Engineer: The target is a histidine phosphatase family protein from Actinomycetota, possibly just one domain of it.

Target sequence: MVRHGEVYNPEKILYGRAPGFRLSDRGTRMAEAAGEYLSKLSAERPITHMVSSPLERAAQTAAAISQRLDLQFTTDERLLESQNIFAGRKLRRRDLFANAHRLYNPFRPSWDEAYASVAARMAEAVRSARQAAAGAAAVLVSHQLPIWIVRRHLSGLRLWHSPSRRQCALGSVTSFTFGSDEDSDGILTAIDYHVPAPDLVAAALVEDRAAGVMSARAKPVAR

Starting nanobody: QVQLQESGGGLVQPGGSLRLSCAASGSISKNMVLGWYRQAPGKQRELVAAILSPRFILYADSVKGRFTISRDNAKNTVYLQMNSLKPEDTAVYYCTALSIVTEPEYWGQGTQVTVSS

Predicted starting complex, target first:
Amino acid sequence: MVRHGEVYNPEKILYGRAPGFRLSDRGTRMAEAAGEYLSKLSAERPITHMVSSPLERAAQTAAAISQRLDLQFTTDERLLESQNIFAGRKLRRRDLFANAHRLYNPFRPSWDEAYASVAARMAEAVRSARQAAAGAAAVLVSHQLPIWIVRRHLSGLRLWHSPSRRQCALGSVTSFTFGSDEDSDGILTAIDYHVPAPDLVAAALVEDRAAGVMSARAKPVAR
Amino acid sequence: QVQLQESGGGLVQPGGSLRLSCAASGSISKNMVLGWYRQAPGKQRELVAAILSPRFILYADSVKGRFTISRDNAKNTVYLQMNSLKPEDTAVYYCTALSIVTEPEYWGQGTQVTVSS
């Protein structure tokens, strides 16, 4: 699974599922580096199927990889970013305080309920992509939260977590290996994580931190 | 968990030099951006320099050509060589580490640099 590259977002808007958020020039370079890395992996295990979230930033990332692999991709709505109540708004501290009751409820956490829905649709998308690959590998292009949630789900871990512990950098590749033995068919046997363009990710993060108040900066985990 | 400890601050005359060191404890990986911020009294913290690798080094415009950042992965240490110091460089200098993977940010306690005649 590939997380999309850096998005062009000079206004620092929480973009969620909002349309019109394309890759930055650096984001395109992250996608190209992911394609290069995946081309090397394809030499050992052929990549025969490719699917992307329909959001523009994911489709643009998929297009760069598609060109490098010489492999067409389709879209799958199950790979979409999670729904977020702040989507389409510039994140401000007052917005967080005004909606604090929606962010925390000890009896019914609203974001935890969304995690279960994300886990279900992402797991179905992974299963479908495995079937379409027919024993070869598939590439799925998606977003930070969906990728991290399905990783936790497939690992048998609780879905709730600290957002600061998500192992899913911009343009990163999370590889799930499933068993093919009679005892392990469809069972997750390995997870690998790789950042193809670490210098580009570093540049994006440092510019982001330098431009804003470091500790107050919260995005809807689209990064 | 990473803990950061700065050293090498002090008082220096204008045009002088200092070398700041930051020793990291715990796991420093190749996936961490090491850097220096500074804060003068009554001002906001500002980025001074950052390093991930020999191919990723960033400087603030105000320090370009005077300051040099380097890292020694074997010693888990980042350095800031400060040459041609000016009174405007007077600040508390903070060492930082930022994971490009999980995005946690770590800060040292700071070391005072004073440039005064």

How does the nanobody sit?

Analyst: Every structure and binding effect here is predicted by computation, not measured. Numbering is sequential along each chain, not by an antibody scheme. The binder's Val33 in CDR1, Leu52 and Phe56 in CDR2, and Leu98 and Ile100 in CDR3 cover a largely nonpolar helical stretch of the target, from Pro198 to Arg209. CDR3 also reaches the target's Arg165, Gln167 and Tyr193.

Engineer: The first round pairs Ile100→Asn with Glu105→Lys in CDR3. What happens?

Analyst: Ile100 rests against the target's Pro198, Val201, Ala202 and Leu205, while Glu105 forms a salt bridge with its Arg209. Predicted affinity is far lower, and the variant cannot be placed reliably. A polar amide on a nonpolar patch and a reversed charge could both hurt.

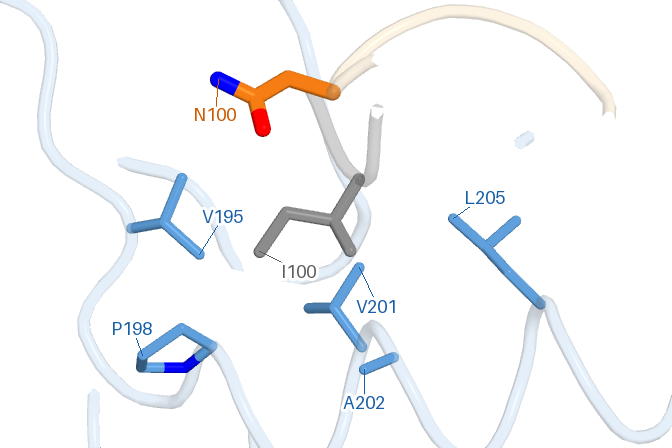
Ile100→Asn, with the variant laid onto the earlier pose, shows the old side chain in gray, the new in orange, and target residues including Pro198, Val201 and Leu205 in blue. Dashes in these pictures mark polar contacts in a single prediction; the discussion ignores those that don't recur across predictions.

Engineer: And Glu105→Lys alone?

Analyst: That removes the acid paired with the target's Arg209. Again predicted affinity is far lower, with no dependable pose. Lysine probably swaps attraction for repulsion. Since this replacement suffices for a large loss, the previous round says little about Asn100. The starting design remains the current lead.

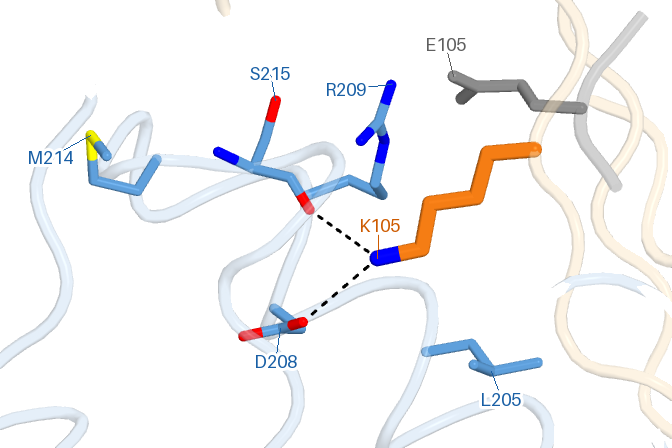
Glu105→Lys is shown with the target's Asp208, Arg209 and Met214.

Engineer: What about Leu52→Tyr with Glu103→Thr?

Analyst: Leu52 touches the target's Pro198 and Ala202. Glu103, in CDR3, lies against its Leu205 and has a backbone hydrogen bond with Arg209. Predicted affinity is about the same, so neither replacement is kept. Tyr52 adds the target's Asp199, while Thr103 trades the old contacts for hydrogen bonds to the backbone of Pro163 and Ser164. Gains and losses may cancel.

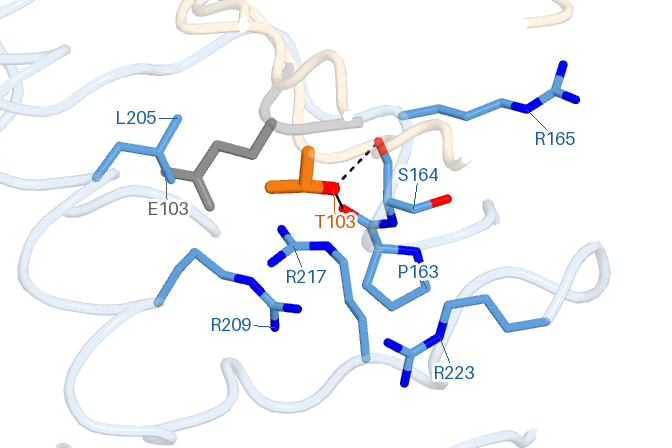
Glu103→Thr is shown with the target's Pro163, Ser164, Leu205 and Arg209.

Engineer: Suppose Phe56→His comes with Glu103→Phe.

Analyst: Phe56 covers the target's Asp199, Ala202, Ala203 and Val206, and Glu103 still meets Leu205 and Arg209. The pair gives far lower predicted affinity and no trustworthy placement. Histidine offers the helix less nonpolar surface, and phenylalanine puts a bulky ring near target arginines. Either could be responsible.

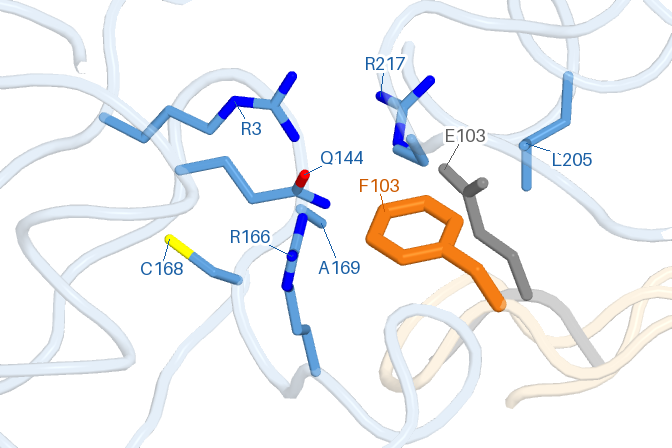
Glu103→Phe is shown with the target's Arg3, Arg166, Leu205 and Arg217.

Engineer: How does Glu103→Tyr do by itself?

Analyst: It replaces the same glutamate beside the target's Leu205 and Arg209. Predicted affinity is lower, and the pose is uncertain. Lost charge alone seems an incomplete explanation, since the threonine variant holds level. A large ring may fit poorly here.

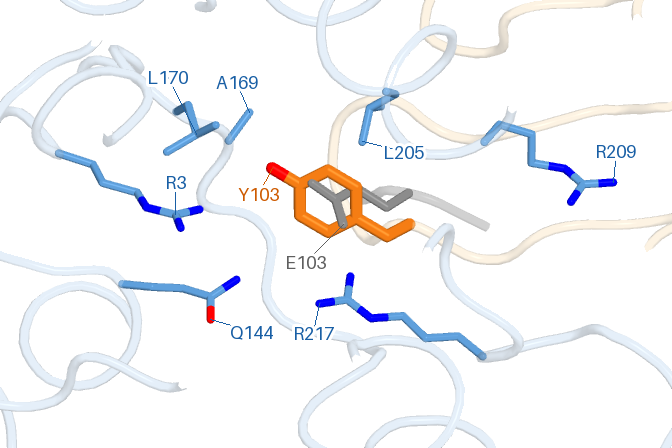
Glu103→Tyr is shown with the target's Arg3, Leu205, Arg209 and Arg217.

Engineer: What comes of Phe56→Tyr with Ile100→Leu?

Analyst: Both original residues lie on the target helix, Phe56 around Ala203 and Ile100 around Val201, sharing Ala202. Predicted affinity ends up far lower, without a settled binding mode. The added hydroxyl or the altered branching may disturb a close fit, but the two cannot be separated.

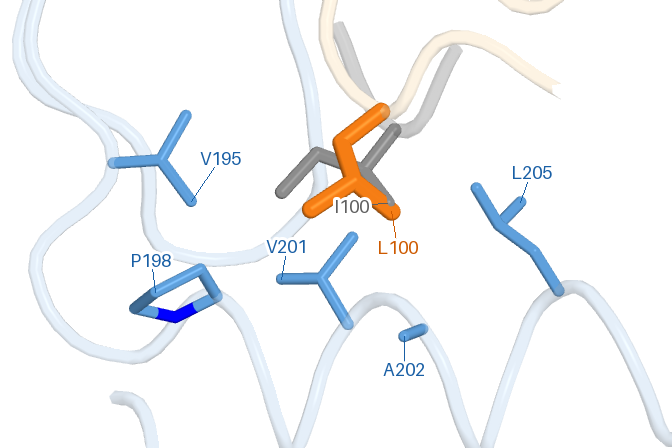
Ile100→Leu is shown with the target's Pro198, Val201, Ala202 and Leu205.

Engineer: And Val33→Ile in CDR1?

Analyst: Val33 contacts the target's Ala202 and Val206. With isoleucine, predicted affinity is lower and no reliable pose emerges. Perhaps there is no room for the extra carbon against the helix. The starting design is still the current lead.

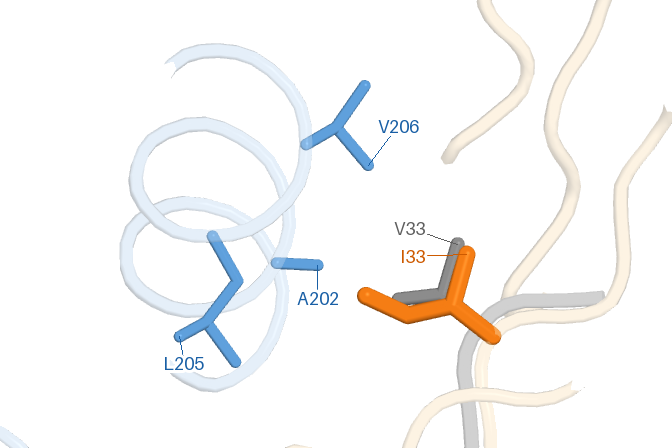
Val33→Ile is shown with the target's Ala202, Leu205 and Val206.

Engineer: What does Val101→Asp do in CDR3?

Analyst: Val101 sits against the target's Gln167 and Tyr193. Predicted affinity is higher, and this becomes the current lead. Asp101 keeps both contacts and adds a hydrogen bond to Tyr193. These neighbors have polar groups, which probably suit a carboxylate better than valine's methyls.

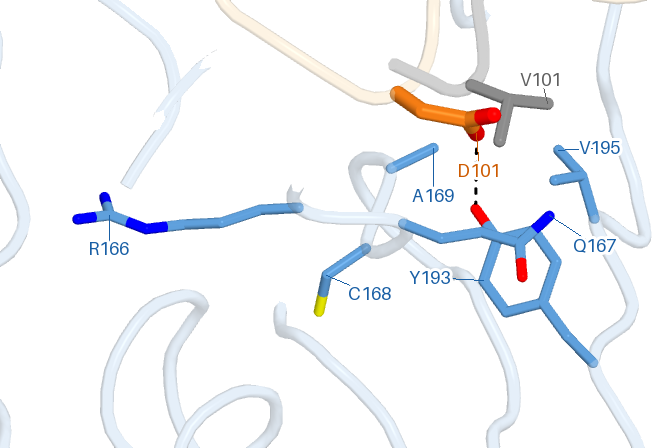
Val101→Asp is shown with the target's Gln167, Cys168 and Tyr193.

Engineer: With Asp101 in place, how does Glu103→Pro fare?

Analyst: In the current lead, Glu103 has its backbone hydrogen bond with the target's Arg209. Proline gives lower predicted affinity and is dropped. That bond disappears, and Pro103 rests on the target's Ser164. Threonine also loses the bond but forms others, whereas proline forms none and may constrain the loop.

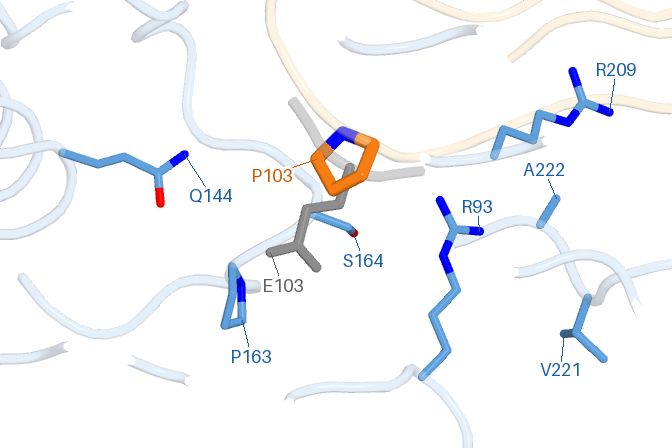
Glu103→Pro is shown with the target's Pro163, Ser164 and Arg209.

Engineer: What about Met32→Asn with Phe56→Trp?

Analyst: Met32, in CDR1, has no consistent contact with the target, and Phe56 now touches its Asp199, Ala202 and Ala203. Predicted affinity comes out higher, so both join the current lead. Asn32 makes no lasting contact either. Trp56 retains those neighbors, reaches Val206 and hydrogen-bonds to the backbone of Asp199. A broad ring with an NH donor plausibly suits this surface, though an indirect contribution from Asn32 cannot be excluded.

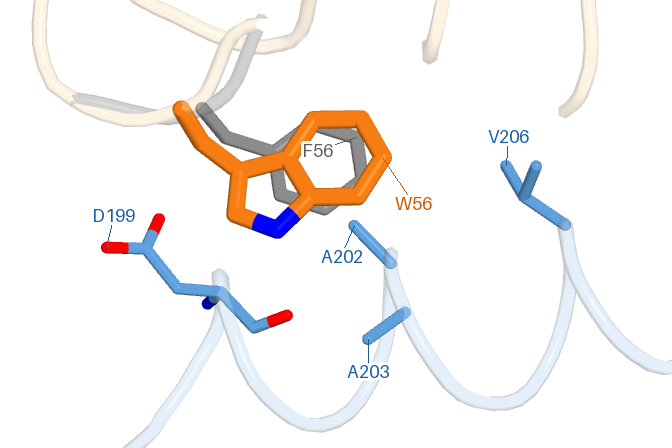
Phe56→Trp is shown with the target's Asp199, Ala202, Ala203 and Val206.

Engineer: And Leu58→Lys together with Pro104→Asn?

Analyst: Leu58, in CDR2, only grazes the target's Val206, while Pro104, in CDR3, leans on its Ser164. Predicted affinity is far higher, and both enter the current lead. Asn104 stays against Ser164 and hydrogen-bonds to its backbone, and Lys58 brushes Val206 and Glu207. The new bond, a freer loop or lysine near an acid could each help. The pose also shifts, so neither replacement can take the credit alone.

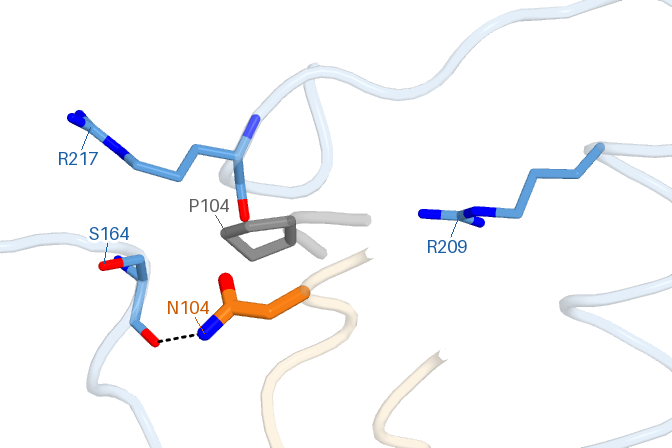
Pro104→Asn is shown with the target's Ser164, Arg209 and Arg217.

Engineer: What follows from Trp56→Val?

Analyst: Trp56 spans the target's Asp199, Ala202, Ala203 and Val206 and bonds to the backbone of Asp199. Predicted affinity is lower with valine, so tryptophan stays. Val56 touches only Asp199 and makes no hydrogen bond. This suggests the indole's reach, its donor or both matter.

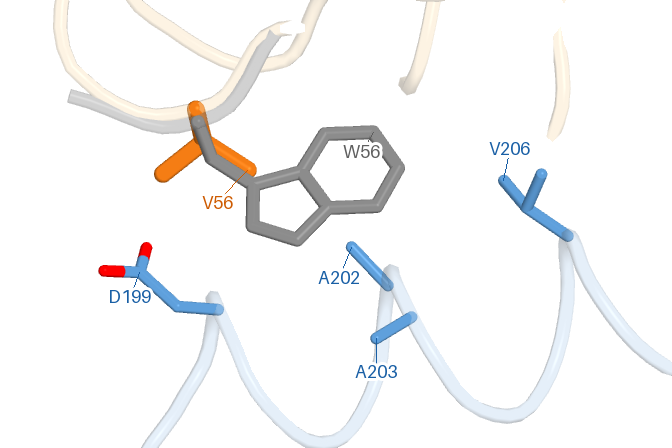
Trp56→Val is shown with the target's Asp199, Ala202, Ala203 and Val206.

Engineer: How about Leu52→Met?

Analyst: Leu52 now contacts just the target's Pro198. Predicted affinity is essentially unchanged, and leucine is retained. Met52 also reaches Asp199 and Ala202, as tyrosine does. The position seems tolerant, and extra contact brings no evident benefit.

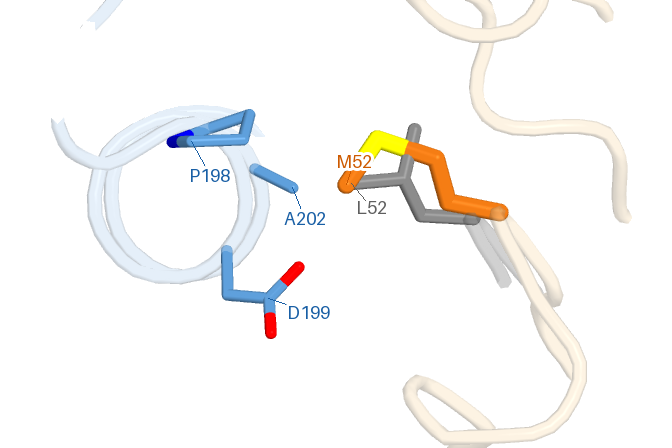
Leu52→Met is shown with the target's Pro198, Asp199 and Ala202.

Engineer: And Ile100→Val?

Analyst: Ile100 still meets the target's Pro198, Val201, Ala202 and Leu205. The replacement leaves predicted affinity lower and is not kept. Val100 no longer reaches Leu205. Next door, the binder's Asp101 loses its contact with Gln167 and exchanges its hydrogen bond to Tyr193 for one involving backbone. Isoleucine probably both fills the patch and helps position the loop.

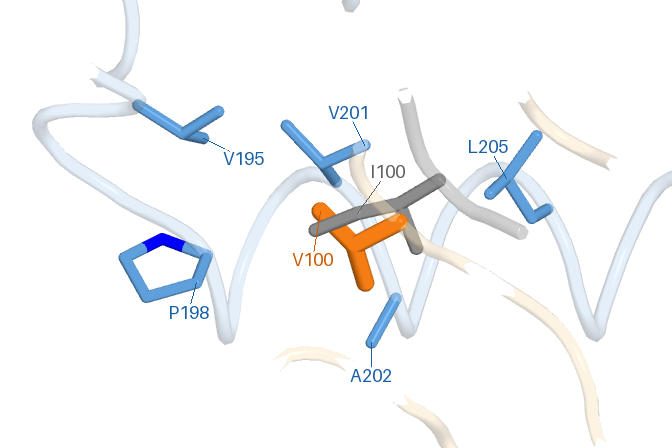
Ile100→Val is shown with the target's Pro198, Val201, Ala202 and Leu205.

Engineer: What about Leu98→Phe with Thr102→Ile in CDR3?

Analyst: Leu98 lies against the target's Leu205 and Arg209, and Thr102 skims its loop and helix residues from Ser164 to Gln167. Predicted affinity is lower. Phe98 adds Val206, Ile102 settles on Arg165, and the binder's framework residues Tyr37 and Arg45 gain hydrogen bonds to the target backbone. However, the binder's Leu52, Ile100 and Asp101 lose the target's Pro198, Leu205 and Gln167, respectively. Added bulk at either position may displace more useful contacts.

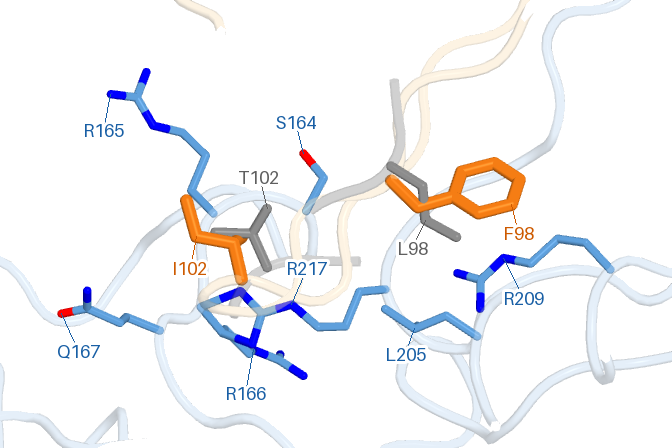
Thr102→Ile and Leu98→Phe are shown with the target's Arg165, Gln167, Leu205 and Arg209.

Engineer: Which design is best overall?

Analyst: The one carrying Met32→Asn, Phe56→Trp, Leu58→Lys, Val101→Asp and Pro104→Asn. Its predicted affinity is far higher than the starting design's, and its interface is modelled with confidence.

Final nanobody: QVQLQESGGGLVQPGGSLRLSCAASGSISKNNVLGWYRQAPGKQRELVAAILSPRWIKYADSVKGRFTISRDNAKNTVYLQMNSLKPEDTAVYYCTALSIDTENEYWGQGTQVTVSS

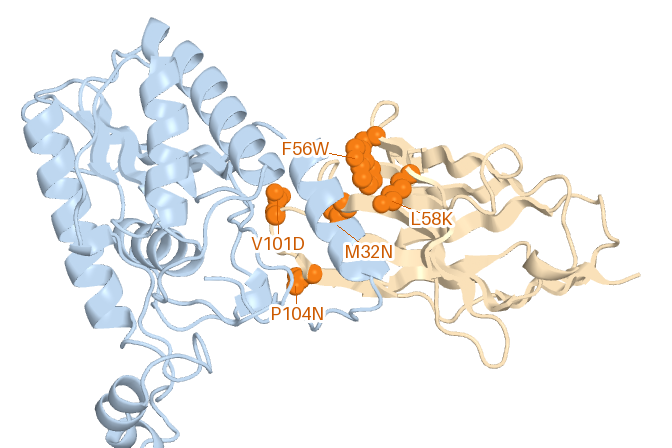
The whole final complex shows the target in pale blue and the binder in pale orange, with side chains that differ from the start as orange spheres.

Engineer: So what does this target want from a binder?

Analyst: The predictions favor closely fitted nonpolar side chains on the target helix: the binder's Val33, Leu98 and Ile100, plus the broad ring of Trp56. Around them, they favor polar partners: Asp101 for the target's Tyr193, Glu105 for its Arg209, and Glu103, which in the final model forms a salt bridge with its Arg3. Asn104, bonding to the target's Ser164, and Lys58 are supported as a pair, while binder position 52 appears forgiving.

In the binder, the predictions argue against lysine at 105, tyrosine or proline at 103, enlarging Val33, and shrinking Trp56 or Ile100. Adding bulk at 98 and 102 together is also disfavored, even though it creates new contacts.